Side-chain preferences of an antibody Fv against fluorescence recovery protein

The site considered here on Synechococcus fluorescence recovery protein poses a mixed chemical problem. Its helices carry lysine, arginine and glutamate close to a hydrophobic chain end, so an antibody must cover nonpolar surface while accommodating charges that are costly to remove from water.

The target sequence is: MTQVDWPSTETEIARKAFHKGNERAVTVLIGVIQTKSQSLNSLESVCSLHDYLSTERYEIEGRMEFNYDTILFSLAEMMKRNLIEATDLQGLDPKKVSKIKAMSLF

The starting Fv is: VH: QVQLVQSGAEVKKPGASVKVSCKASGYTSTNYAMHWVRQAPGQGLEWMGRIDFKYDTKKYAPRLQDRVTMTRDTSTSTVYMELSSLRSEDTAVYYCARLSSEGYDYWGQGTTVTVSS VL: DVVMTQSPLSLPVTLGQPASISCKSSQSLLLNDDKYGLNWFQQRPGQSPRRLIYEGSNRDSGVPDRFSGSGSGTDFTLKISRVEAEDVGVYYCMQTYDEYFTFGQGTRLEIK

Numbering is sequential along each chain. Binder residues are labelled heavy or light, and unlabelled residues belong to the target. All structures and effects on binding are computational judgments of a modelled interface, and none is measured. Each round alters the best design so far, called the reference, and its changes are discarded unless stated otherwise.

Round 1 combines heavy H35M, where histidine grazes L105, with light L31Y, where leucine rests on A102. The predicted effect on binding is a probable wash. The tyrosine still meets A102, the methionine finds no steady partner, and heavy R50 loses L105. The contacts do not explain why that loss is tolerated.

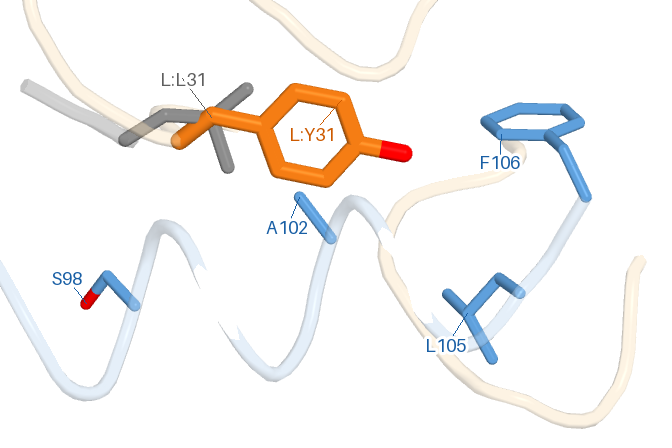
Light L31Y is shown near S98, A102, L105 and F106, with the old side chain gray, the new one orange and target residues blue. Dashes in these pictures mark polar contacts in a single prediction; the text goes by what most predictions agree on, which may be fewer bonds.

Round 2 makes heavy A33S and heavy T57Q. The alanine scarcely reaches F106, while the threonine lies against K80 and R81 and hydrogen-bonds to the K80 backbone. The modelled interface is plausibly more stable, and this variant becomes the reference. The serine hydrogen-bonds to K80 and the F106 backbone, and the glutamine keeps R81. The added hydroxyl may satisfy polar groups at little steric cost, although neither change is tested alone.

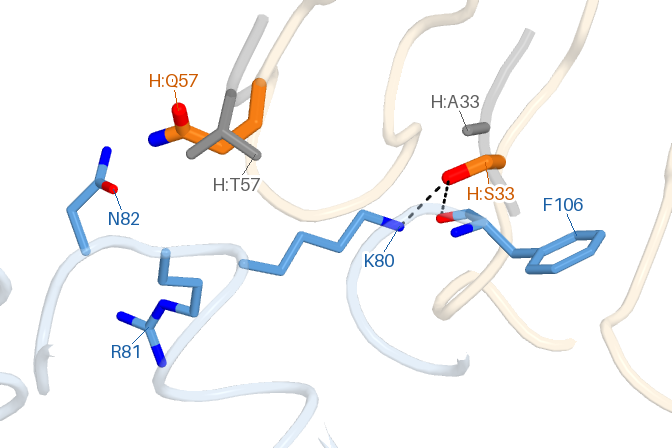
Heavy T57Q and heavy A33S are shown with K80, R81, N82 and F106.

Round 3 introduces heavy S101M, light L31H and light F101I. The serine touches F106, the leucine A102, and the phenylalanine both L105 and F106. The variant is predicted to bind far more tightly, and all three changes are carried forward. The methionine spans A102, M103 and F106, the histidine meets S98 and K99, and the isoleucine retains L105. Heavy H35 and heavy R50 gain hydrogen bonds to the L105 and S104 backbones, respectively. Broader nonpolar cover and better polar pairing may share the credit.

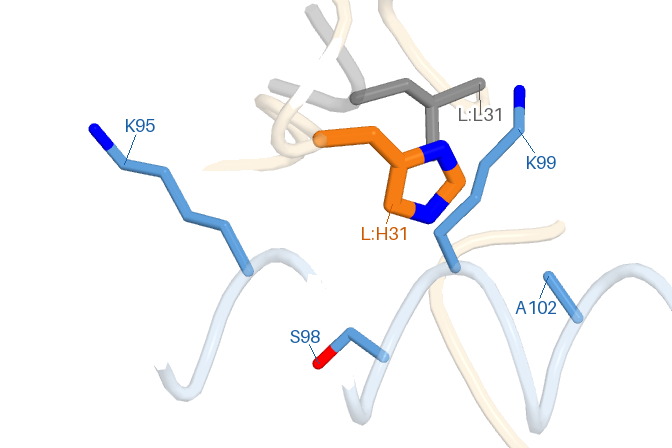
Light L31H is shown near K95, S98, K99 and A102, with the old binder laid onto the new pose.

Round 4 pairs heavy M101V, at the methionine spanning A102, M103 and F106, with light Y97L, at a tyrosine hydrogen-bonded to S98. The prediction is a probable impairment. Valine reaches only F106, and leucine touches S98 without bonding to it, so either the shorter reach or the missing hydroxyl could be responsible.

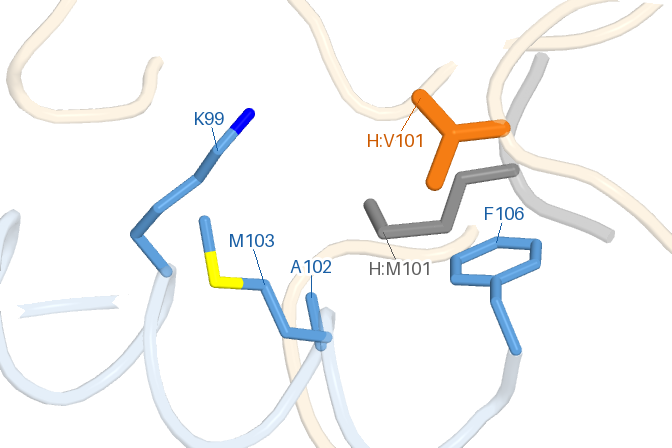
Heavy M101V is shown with K99, A102, M103 and F106.

Round 5 makes heavy R50N, heavy L99Y and light D98G. The arginine bonds to the S104 and L105 backbones, the leucine meets F106, and the aspartate lies against S98 and K101. The computed interface is plausibly much less stable. Asparagine keeps only the L105 bond, tyrosine stays on F106, and glycine makes only glancing contact. The two shortened residues probably leave the end of this helix less well held.

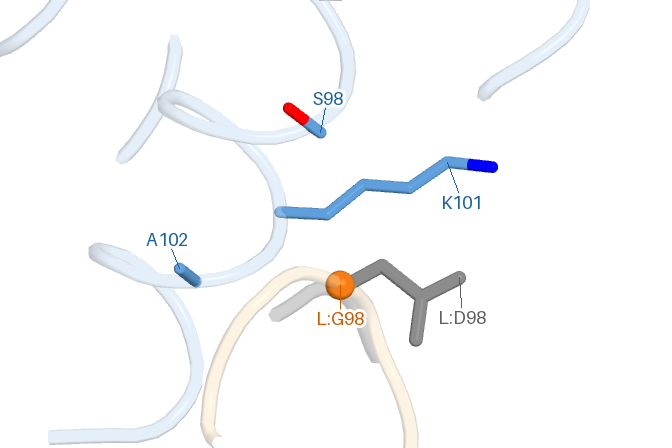
Light D98G is shown with S98, K101 and A102.

Round 6 replaces the same arginine and leucine through heavy R50Y and heavy L99I, adding heavy S100N at a serine that grazes F106. The variant is expected to bind more weakly than the reference. Tyrosine touches L105 without the backbone bonds, and the isoleucine and asparagine only brush F106. Lost hydrogen bonding and looser packing are both plausible causes.

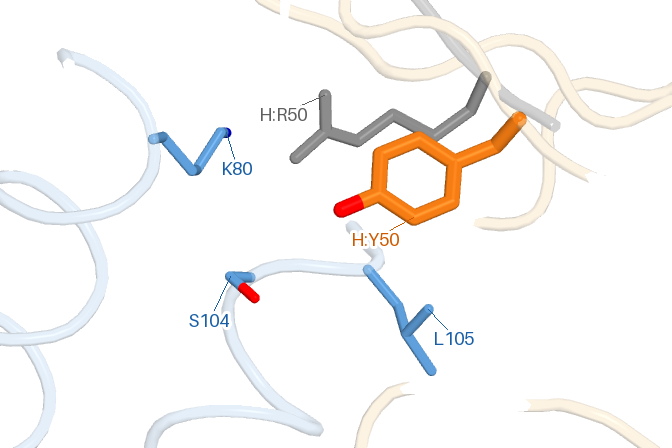
Heavy R50Y is shown with K80, S104 and L105.

Round 7 combines heavy R50L, again at the backbone-binding arginine, with heavy K54N, at a lysine salt-bridged to E59. The calculation indicates a probable impairment. Leucine retains only packing against L105, and asparagine has no steady partner. Every replacement of heavy R50 so far sacrifices backbone bonding, which suggests a need for its long, hydrogen-donating side chain, though none is isolated.

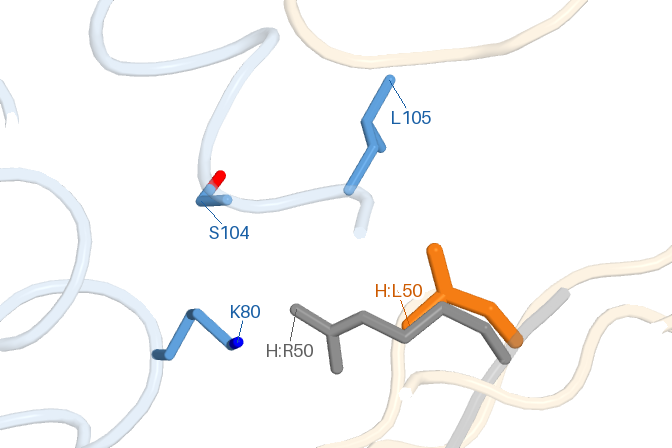
Heavy R50L is shown with K80, S104 and L105.

Round 8 makes heavy M101W alone, at the methionine covering A102, M103 and F106. The predicted interface is plausibly more stable, and the tryptophan joins the reference. It keeps those contacts and adds K99, while light E55 gains a salt bridge to K99 and heavy K54 gains one to E56. The broad indole probably covers both the hydrophobic patch and the aliphatic stem of K99.

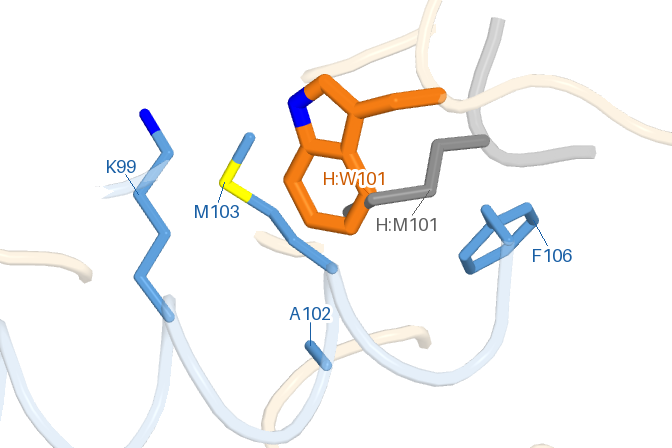
Heavy M101W is shown with K99, A102, M103 and F106.

Round 9 changes that tryptophan through heavy W101M, alongside heavy S33N, at a serine touching F106, and light N32D, at an asparagine against K95 and K96. The variant is predicted to bind far more weakly. Heavy N33 bonds to the L105 and F106 backbones and light D32 adds contact with M1, but K99 loses both the indole and its bridge to light E55. Reversing round 8 probably accounts for part of the decline.

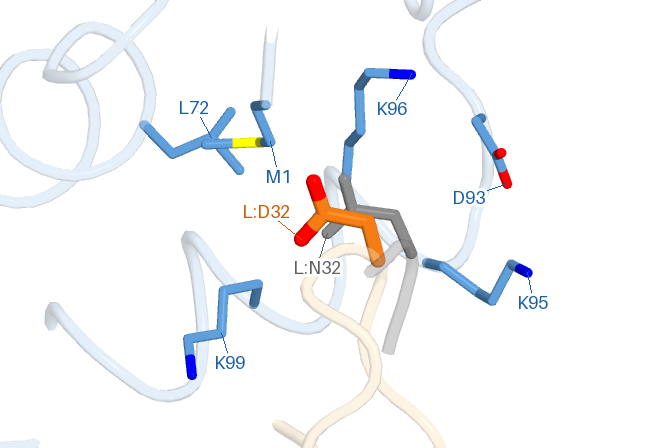
Light N32D is shown with M1, K95, K96 and K99.

Round 10 makes heavy D52S, heavy Q57L and light Y100K. The aspartate forms a salt bridge with K80, the glutamine touches K80 and R81 and bonds to N82, and the tyrosine skims L105. A large impairment is the probable computed effect. The variant cannot be placed reliably, so its contacts are unknown. Removing polar partners while adding positive charge near a basic surface may be responsible.

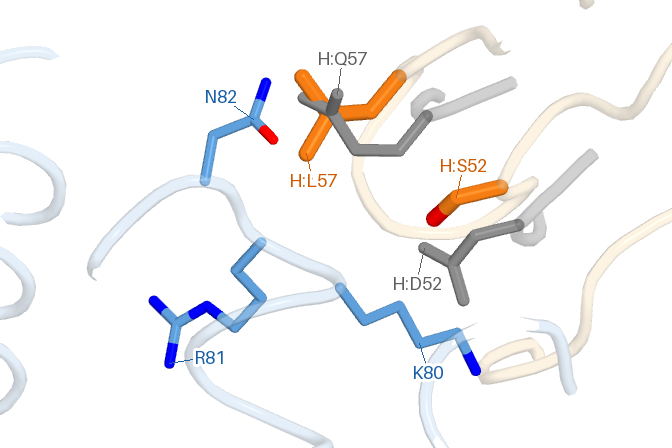
Heavy Q57L and heavy D52S are shown with K80, R81 and N82.

Round 11 pairs light H31L, at the histidine against S98 and K99, with light N32D, at the asparagine against K95 and K96. The modelled interface is plausibly far less stable. Leucine keeps both neighbors and the new aspartate bridges to K99, but light D33 and heavy W101 lose that lysine. The added charge may therefore displace existing interactions instead of supplementing them.

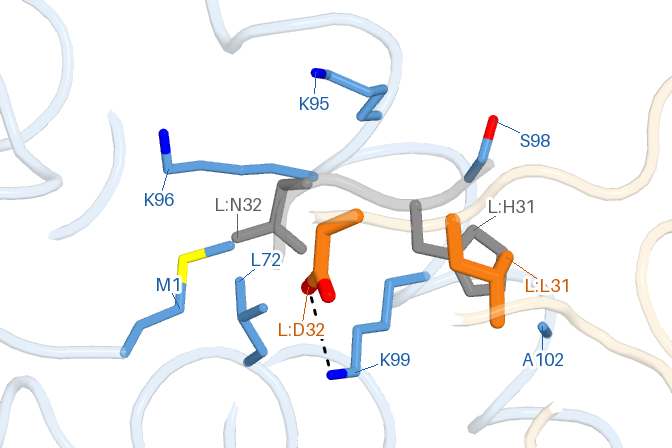
Light N32D and light H31L are shown with K95, K96, S98 and K99.

Round 12 combines heavy W101Y, at the indole spanning K99, A102, M103 and F106, with light Y97S, at the tyrosine bonded to S98. Predicted binding is weaker than for the reference. Heavy Y101 reaches the same residues, whereas light S97 hardly meets S98. This points toward the lost S98 interaction, although the smaller ring at heavy 101 may also matter.

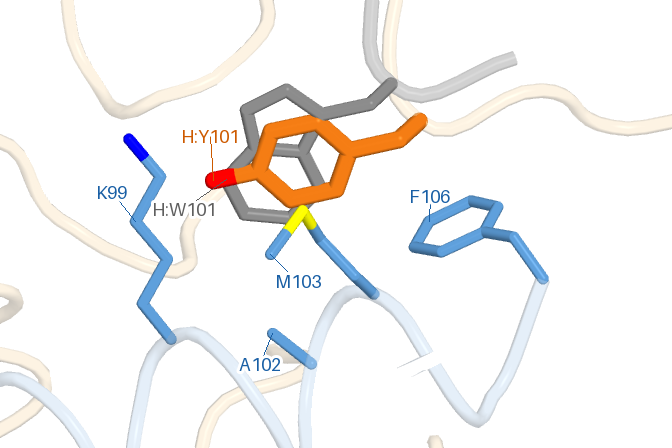
Heavy W101Y is shown with K99, A102, M103 and F106.

Round 13 makes light I101L, at an isoleucine resting on L105 and F106. The prediction is a probable wash. Leucine preserves both contacts, suggesting that this nonpolar position tolerates either branching pattern.

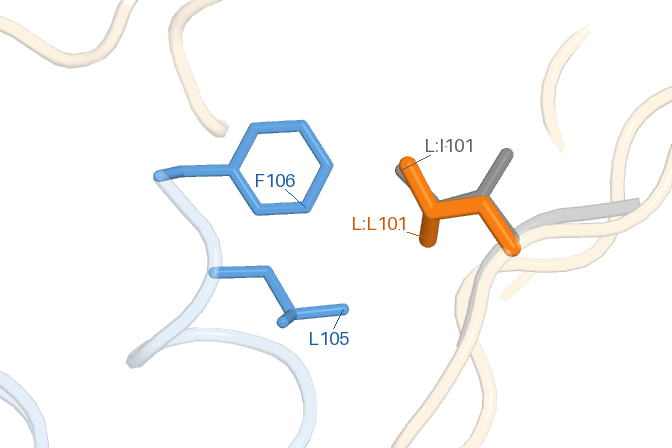
Light I101L is shown with L105 and F106.

Round 14 introduces light H31Y and light N32Y, at the pair lying along K95, K96, S98 and K99. The computed interface is plausibly much less stable. No dependable arrangement of the complex emerges, so crowding by two adjacent large rings remains a conjecture.

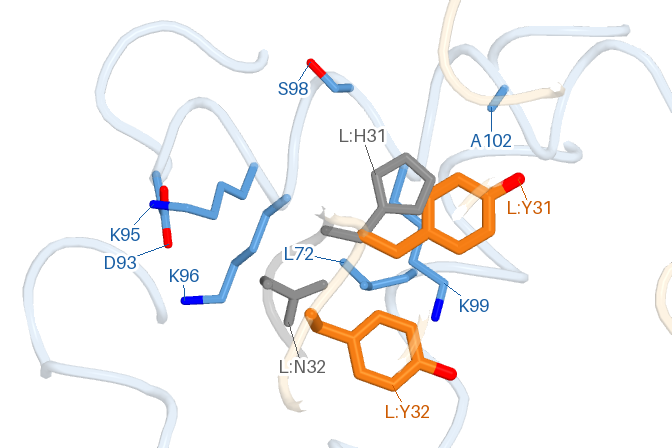
Light H31Y and light N32Y are shown near K95, K96, S98 and K99, with the variant laid onto the earlier design's pose.

Round 15 makes light H31I alone, at the histidine touching S98 and K99. The variant is expected to bind far more weakly. Isoleucine retains only K99, while heavy S33 loses F106 and heavy H35 loses both F106 and its bond to L105. The compact, polar imidazole may seat the light chain in a way that also positions the heavy chain.

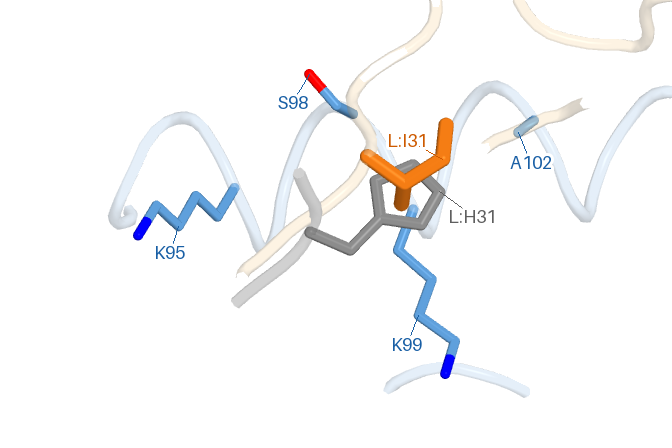
Light H31I is shown with K95, S98, K99 and A102.

Round 16 makes heavy H35K, heavy Q57E and light N32E. The histidine holds L105 and F106, the glutamine meets K80, R81 and N82, and the asparagine touches K95 and K96. The prediction is a probable, and large, impairment. The binder shifts, with heavy K35 bridging to E65, heavy E57 meeting T70 and F73, and light E32 brushing R15. Heavy R50 loses its backbone bonds, and the new charges together seem poorly suited to the original site.

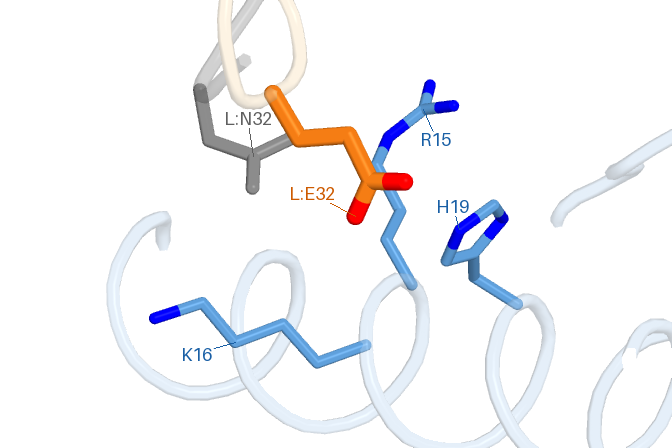
Light N32E is shown near R15, K16 and H19, with the old binder laid onto the new pose.

Round 17 pairs heavy R50Y, at the arginine bonded to S104 and L105, with light H31W, at the histidine against S98 and K99. The modelled interface is plausibly less stable. Tryptophan adds a bond to S98 and contact with A102, but tyrosine lacks the backbone bonds and heavy K54 loses its salt bridges. These losses apparently outweigh any local gain.

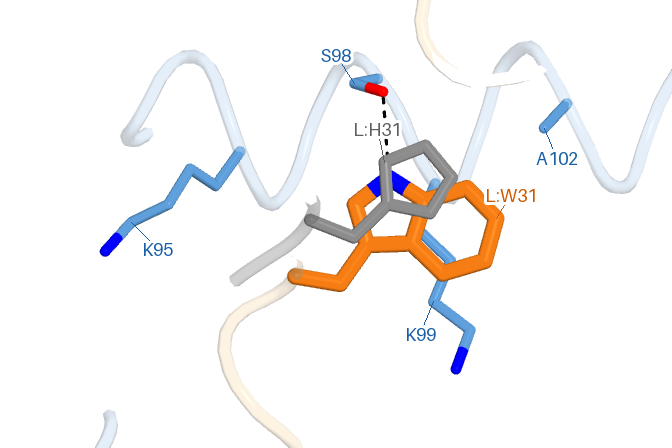
Light H31W is shown with K95, S98, K99 and A102.

Round 18 combines light H31I, at that same histidine, with light D98S, where aspartate touches S98 and shares a backbone hydrogen bond with A102. The variant is predicted to bind far more weakly. Isoleucine again keeps only K99, and serine merely grazes L105. Since light H31I alone is strongly unfavorable, the serine's contribution is uncertain.

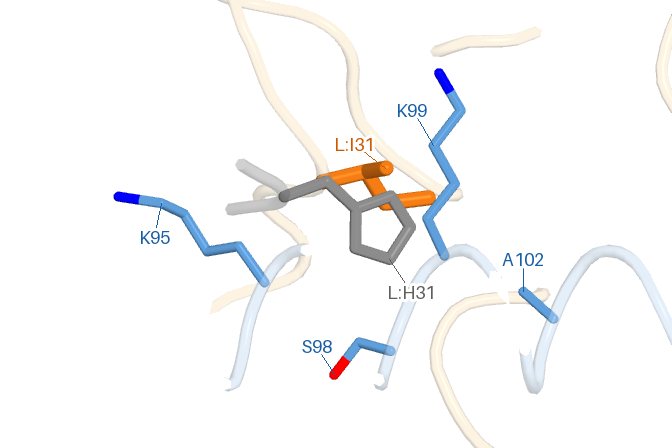
Light H31I is shown beside K95, S98, K99 and A102.

The best design overall is that of round 8, which carries heavy A33S, T57Q and S101W with light L31H and F101I. Its interface is modelled with confidence, and its predicted binding is far better than that of the start.

Its sequence is: VH: QVQLVQSGAEVKKPGASVKVSCKASGYTSTNYSMHWVRQAPGQGLEWMGRIDFKYDQKKYAPRLQDRVTMTRDTSTSTVYMELSSLRSEDTAVYYCARLSWEGYDYWGQGTTVTVSS VL: DVVMTQSPLSLPVTLGQPASISCKSSQSLLHNDDKYGLNWFQQRPGQSPRRLIYEGSNRDSGVPDRFSGSGSGTDFTLKISRVEAEDVGVYYCMQTYDEYITFGQGTRLEIK

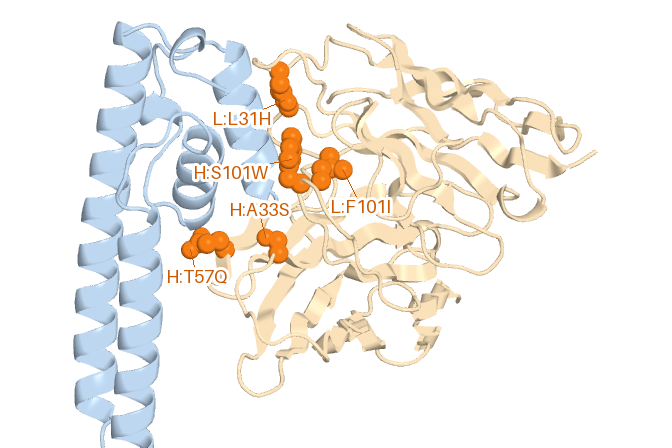
The final complex is shown with the target pale blue, the binder pale orange and side chains that differ from the start as orange spheres.

The predictions favor a binder that covers the target's hydrophobic end while hydrogen-bonding to its backbone. Heavy 101 suits a large side chain across K99, A102, M103 and F106, with tryptophan preferred to methionine. Heavy L99 and either isoleucine or leucine at light 101 complete the nonpolar cover, while heavy H35 and heavy R50 supply the backbone bonds.

Around this core, the predictions favor histidine at light 31 and, on evidence from combined changes, serine at heavy 33, tyrosine at light 97 and neutral amides at light 32 and heavy 57. The preferred design pairs heavy D52 with K80, heavy K54 with E56 and E59, and light D33 and light E55 with K99. The same results argue against aliphatic residues at light 31, against shortening established polar contacts, and against adding an acid at light 32 simply because target lysines lie nearby.